Designing a minibinder against guanylate kinase

The target is guanylate kinase from Chloroflexota, possibly a single domain of it: MEIANLIQQKNNQPLVIILTGPSGVGKDAALNELKKLDRQWHFVVTTTTRSIRFNEIDGKDYMFVSPEEFQKTLEQNGFLEYAQVYDKWYGVPKNQVTEPISKGKDVILKVDVQGAATIKSLIPSAISIFMIPGSMSDLEHRLTSRMTESENQLNLRLEVAKTELEQINNFEYYIINSEDNLDGAVEQIDKIITVEKARLNRPPFTIH

The starting design is a minibinder of 72 residues: MAEFIRRIKILFATGRFEESMRPLLDRIAREANEFFRSRGLPLIKSSSFQDVRRGFRNEDLYIDFLEFLRNK

The predicted pose of the binder on its target:
Amino acid sequence: MEIANLIQQKNNQPLVIILTGPSGVGKDAALNELKKLDRQWHFVVTTTTRSIRFNEIDGKDYMFVSPEEFQKTLEQNGFLEYAQVYDKWYGVPKNQVTEPISKGKDVILKVDVQGAATIKSLIPSAISIFMIPGSMSDLEHRLTSRMTESENQLNLRLEVAKTELEQINNFEYYIINSEDNLDGAVEQIDKIITVEKARLNRPPFTIH
Amino acid sequence: MAEFIRRIKILFATGRFEESMRPLLDRIAREANEFFRSRGLPLIKSSSFQDVRRGFRNEDLYIDFLEFLRNK
């Protein structure tokens, strides 16, 4: 095998990226900025049984399916993770990872802190990135600005977010997401992906 | 109650269940089903850690549950 072919094979090893962080850290804003880059990245689309809203696009915001379709996929073990929210179901389809990987695309999966451990156990080769705010006061400000919640609920959200931040050492990387510098957060993620593709002994992609 | 809520937050944030935590998890499942019943929501079918955690993956519902406990 020529060295040029080996280098090309190493450069075409697609990655699975788990992007997580506490509520209020701005995961959706960072994800939207990542989508603007001209990269071969697939952003995982969650499947849901709730009805599409007027400003949503099927296949982009969610994969909107019937409860019967959801149940069929669930019985076939077709979700990495799933949850029930009131009477509606949400699930992260395995094919949203396996299909883009087979096409040589990196996969970016946004998940909350509770779900990150589950995904990592199913995809051990996944690279876990923990997003933190630029400062604790920024996090508190974002949570306070929701305006529709009681003081008690706001305090509980702060308590939960602080407990989730304490889990940072369970992750492989952290990045800082400052609202005034979303380009910086994108650059940090792009750099992690570049460095990980240069590793000589990466475990192969598997999904359990 | 404050200690119970603190232990819930740690268990859910870590995602690490050990069998020595069984009494904690059983209590969480009982309180969760009281909460779900009061809201007319589907009950958790088992007290396995995954089923209990899955019932609270939505953060708004989870915060409502913690508030329910704090107000008991």

All structures and binding effects described here are computed, not measured.

The site includes a target helix running through Q153, L156, R157, E159, V160, T163, E164 and Q167, which faces binder helices 1 and 4. Binder helix 3 and nearby loops meet the target's E81 to Y86 segment and the region around Q114. Each candidate is made from the current lead, initially the starting design, and compared with it.

The first candidate changes L to V at position 66, where the binder's leucine rests against target L156. The binder ends up with weaker predicted binding. Valine still touches L156, but binder K9 and A13 lose some packing, so the shorter side chain may alter how the binder sits. L66 stays.

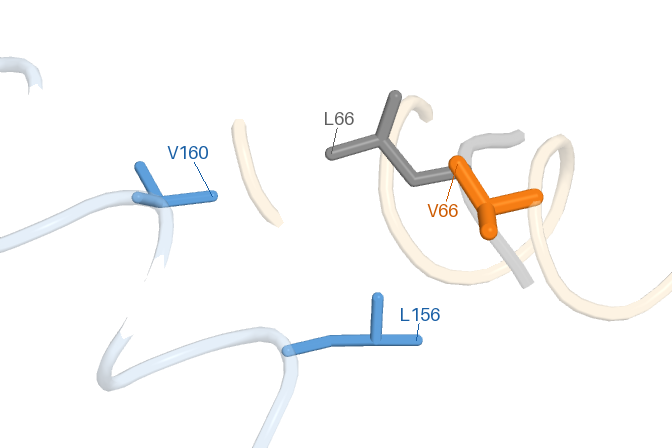
L to V at position 66 near target L156 and V160, with the old side chain gray, the new one orange and target residues blue. Each close-up shows one of several predicted models, with close polar atoms joined by dashes; only those that persist from model to model count as bonds in the text.

Next comes A to Y at position 13, in helix 1, where alanine nestles against target T163, E164 and Q167. We would expect this variant to bind far more weakly than the current lead. No reliable bound arrangement emerges, plausibly because a ring cannot fit where a methyl group sat.

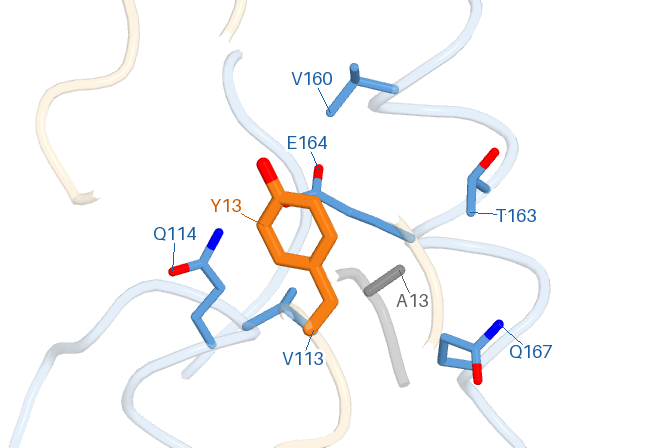
A to Y at position 13, with target V113, Q114, V160, T163, E164 and Q167.

Another candidate pairs A to S at position 13 with L to Q at position 61, whose leucine grazes target Y86. The pair is predicted to reduce affinity greatly. The binder cannot be placed with confidence. Both replacements add polarity, and either could be responsible.

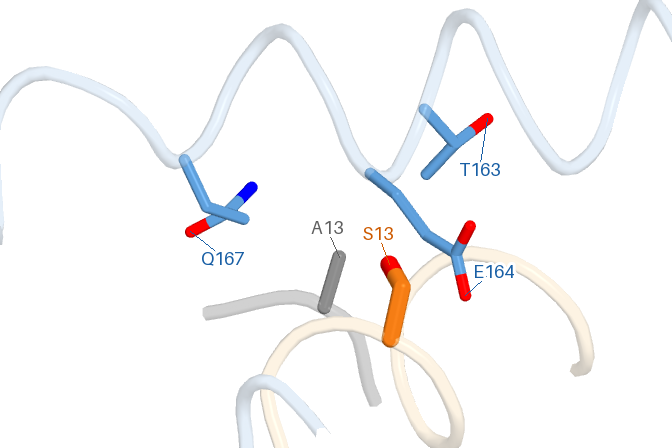
A to S at position 13, with target T163, E164 and Q167.

F to Q at position 12, whose ring brushes target Q114, is combined with A to Q at position 13. In short, the prediction is much worse binding. Again the placement is uncertain. Glutamine may crowd the space at 13, though losing the phenylalanine could also matter.

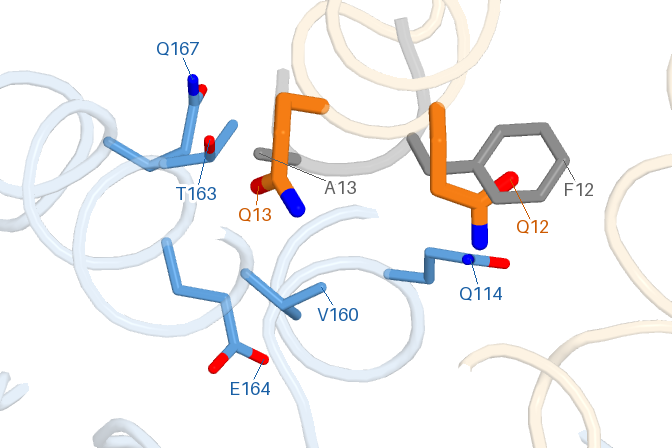
F to Q at position 12 and A to Q at position 13, with target Q114, V160, T163, E164 and Q167.

The next replacements are K to E at position 9 and R to Y at position 16. Binder K9 lies across target E159, V160 and T163, forming a salt bridge with E159, while R16 just reaches target N170. The computed verdict is strongly detrimental. There is no dependable complex to inspect, but repulsion between binder E9 and target E159 is a reasonable suspect.

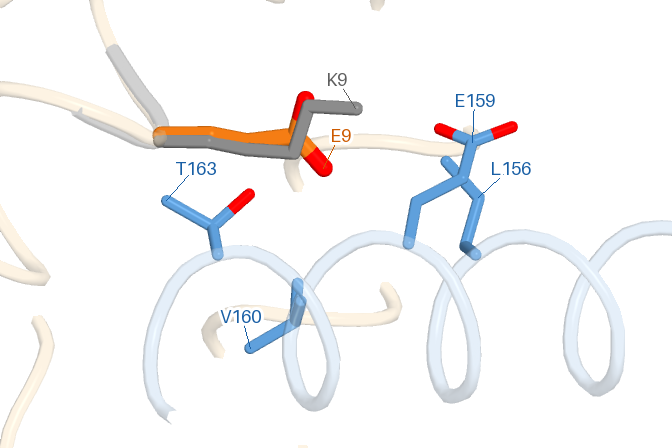
K to E at position 9, overlaid on the earlier design's pose, with target L156, E159, V160 and T163.

In helix 4, E to R at position 59 accompanies R to K at position 70. Binder E59 hydrogen-bonds to target S23 and pairs with R157; binder R70 touches target L156 and pairs with E159. For binding the target, the combination is modelled as beneficial. R59 now forms a salt bridge with target E164, K70 retains only the L156 contact, and helix 3 gains contacts with target E81 and T118. The new charge pairing may suit this acidic patch, although neither replacement is tested alone. This candidate becomes the current lead.

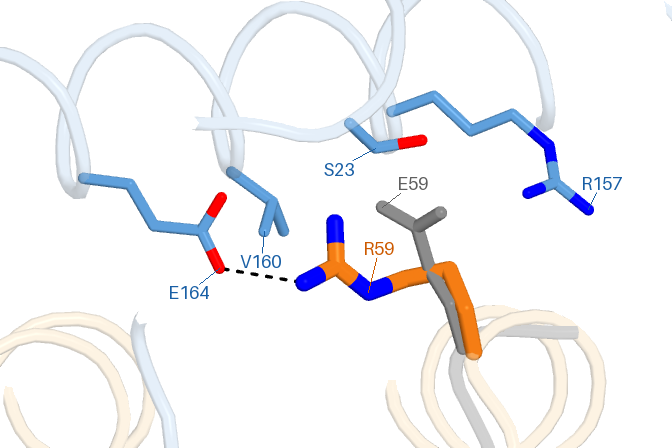
E to R at position 59, with target S23, R157, V160 and E164.

K to I at position 9 replaces the lysine that pairs with target E159. The binder is predicted to bind about as well as before. Isoleucine gives up the salt bridge but still covers target E159, V160 and T163, suggesting that packing can suffice here. The current lead is unchanged.

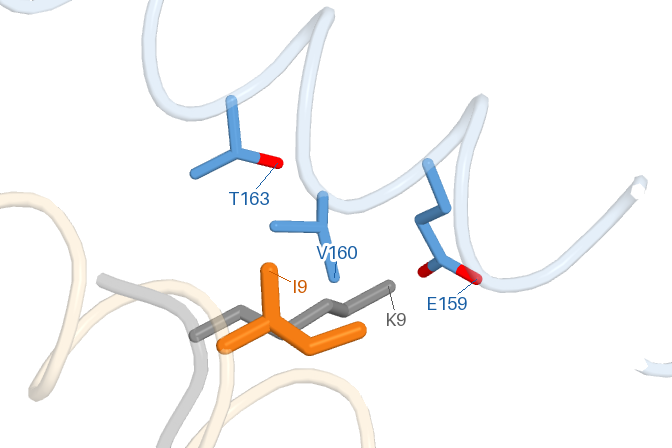
K to I at position 9, with target E159, V160 and T163.

N to D at position 58 comes with E to L at position 67. Binder N58 leans on target V85, while E67 touches target Q153 and L156 and hydrogen-bonds to Q153. Expected binding is weaker than the current lead's. Both positions keep their packing, but that hydrogen bond disappears, as do some helix 3 contacts with target E81 and T118. This pair alone cannot show which replacement is responsible.

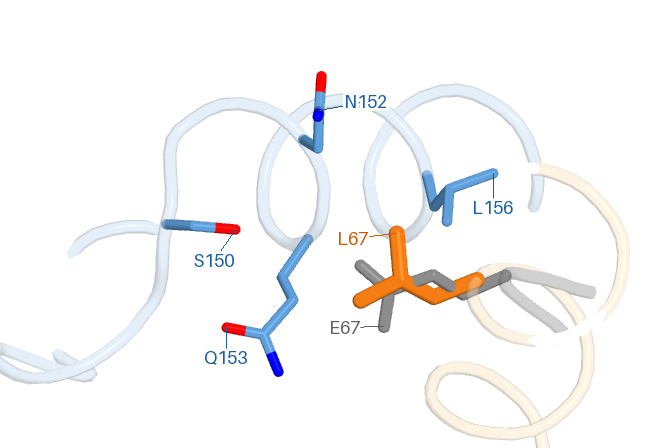
E to L at position 67, with target S150, N152, Q153 and L156.

N to D at position 58, beside target V85, is now joined by R to Q at position 7, which has no lasting target contact. This pair is classed as affinity-reducing in the prediction. D58 still touches V85, but binder Q50 loses its hydrogen bond to target T118. Aspartate is the shared suspect, perhaps because a charge is costly beside a nonpolar valine.

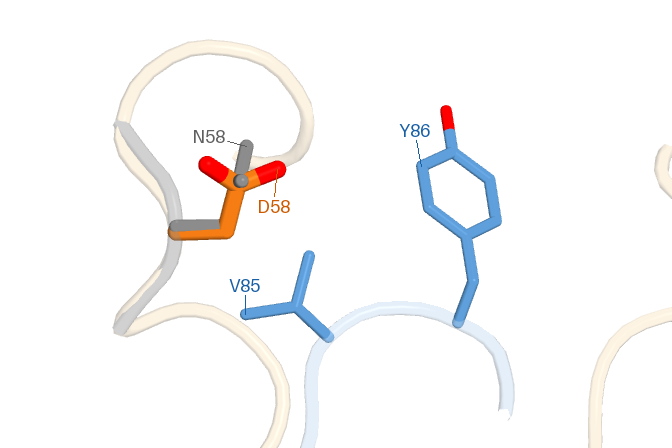
N to D at position 58, with target V85 and Y86.

E to L at position 67 is then made alone, removing the glutamate's hydrogen bond to target Q153. The forecast, briefly, is likely no change in binding. Leucine keeps contact with target L156. The hydrogen bond thus seems dispensable, which strengthens the case against D58. The current lead retains E67.

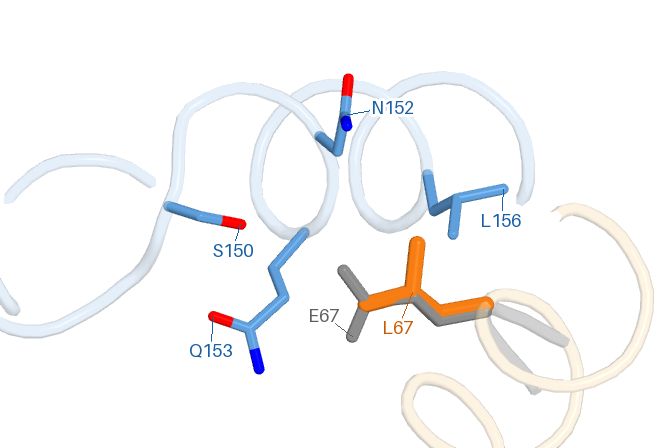
E to L at position 67, with target S150, N152, Q153 and L156.

R to A at position 57 shortens a helix 3 residue that lies against target E81 and A83 and forms a salt bridge with E81. The computed verdict on binding is favorable. Alanine only skims target A83, D112 and Q114, but binder R54 now pairs with E81, and the backbone of binder F56 hydrogen-bonds to Q114. Removing a bulky arginine may let its neighbors settle more comfortably. The replacement is carried forward.

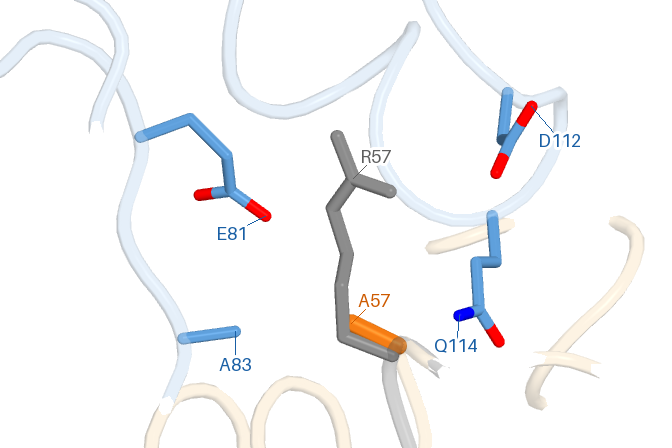
R to A at position 57, with target E81, A83, D112 and Q114.

The following candidate has L to F at position 61, lightly touching target Y86, and F to W at position 68, which has no steady partner on the target. As far as predicted binding goes, the pair is neutral. F61 packs against target V85 and Y86, while W68 remains unengaged. Added contact need not bring a benefit, and neither replacement is kept.

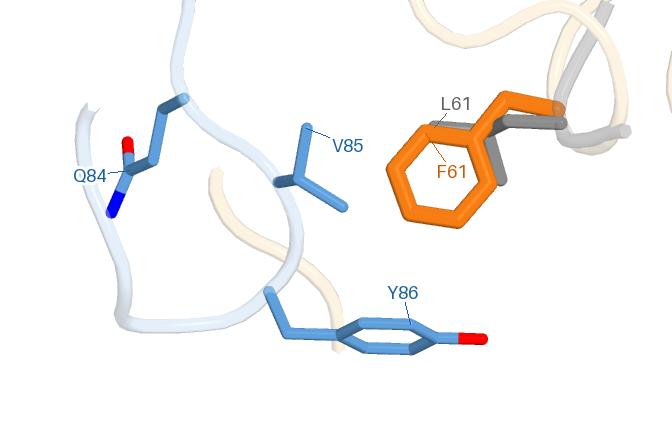
L to F at position 61, with target Q84, V85 and Y86.

K to I at position 9 returns alongside T to S at position 14. The lysine bridges to target E159, and the threonine now rests on target Q167. The binder ends up with better predicted binding. I9 preserves the packing on target E159, V160 and T163, S14 only brushes target A117 and Q167, and helix 4 sheds some packing. These contacts do not explain the gain. Since I9 was neutral in an earlier lead, serine, the combination or the changed background could be responsible. Both replacements enter the current lead.

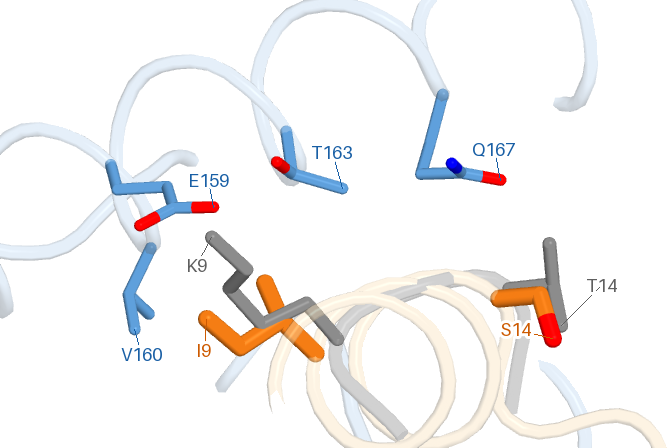
K to I at position 9 and T to S at position 14, with target E159, V160, T163 and Q167.

R to S at position 59 is paired with K to T at position 70. The arginine bridges to target E164, while the lysine now scarcely reaches target N152. We would expect binding far weaker than the current lead's. S59 loses the bridge and merely grazes target R157, and contacts with target E81, A117 and Q167 lapse elsewhere. T70 hydrogen-bonds to N152 and touches target L156, so losing R59 seems the likelier cause.

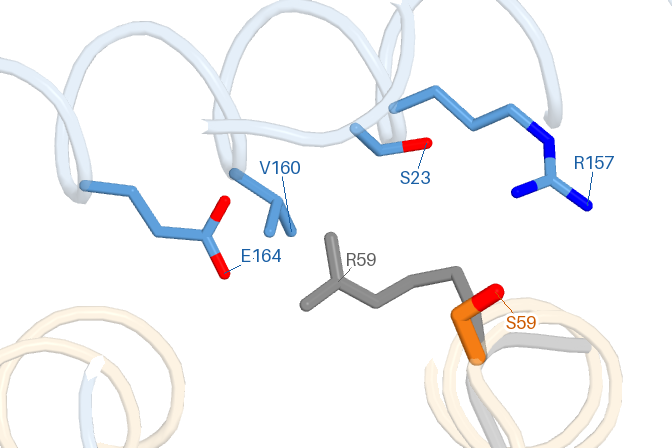
R to S at position 59, with target S23, R157, V160 and E164.

A to S at position 13 is tried with L to M at position 66. The alanine sits against target T163, E164 and Q167, and the leucine against target L156. The pair is predicted to lower affinity sharply. S13 loses Q167, while M66 keeps L156. A hydroxyl may be unwelcome in the snug space at 13, consistent with the earlier replacements there, but methionine could contribute.

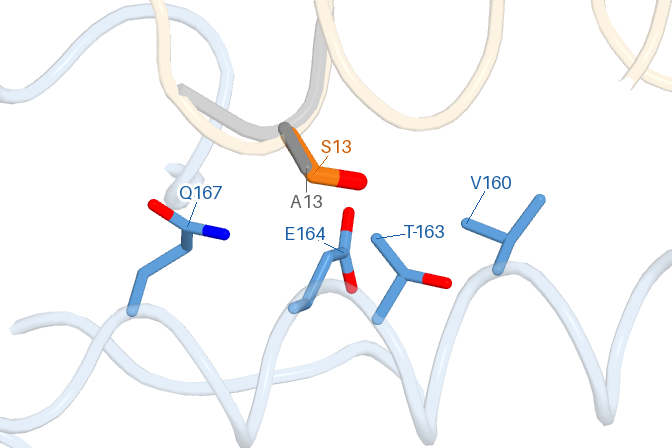
A to S at position 13, with target V160, T163, E164 and Q167.

The best design overall carries I9, S14, A57, R59 and K70, has a confidently modelled interface, and is predicted to bind far better than the start: MAEFIRRIIILFASGRFEESMRPLLDRIAREANEFFRSRGLPLIKSSSFQDVRRGFANRDLYIDFLEFLKNK

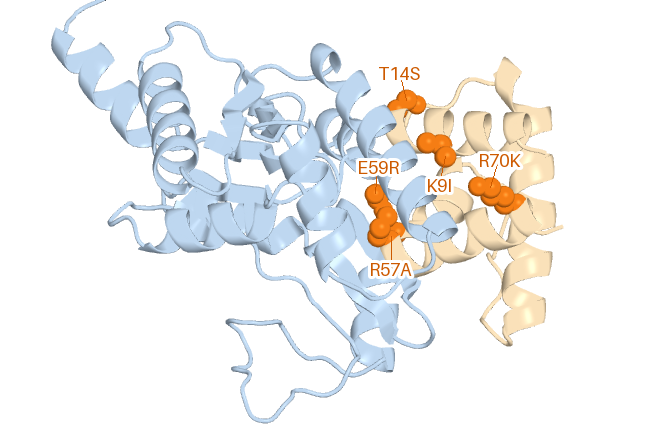
The final complex, with the target pale blue, the binder pale orange and side chains that differ from the start as orange spheres.

Against the target helix, the predictions favor close packing: a small alanine at binder position 13, leucine at 66 on target L156, and isoleucine or lysine at 9. They also favor arginine at 59, facing target E164, though it was only varied together with position 70. Binder Y62 and I63 add packing and D60 pairs with target R157, but these remain untested. Across the site, the favored arrangement has binder R53 and R54 pairing with target E81, a small residue at 57, and neutral asparagine at 58 against target V85.

The predictions argue against larger or polar side chains at binder position 13 and against valine at 66. On the less certain evidence of paired replacements, they also discourage acidic residues at 9 and 58, and serine at 59.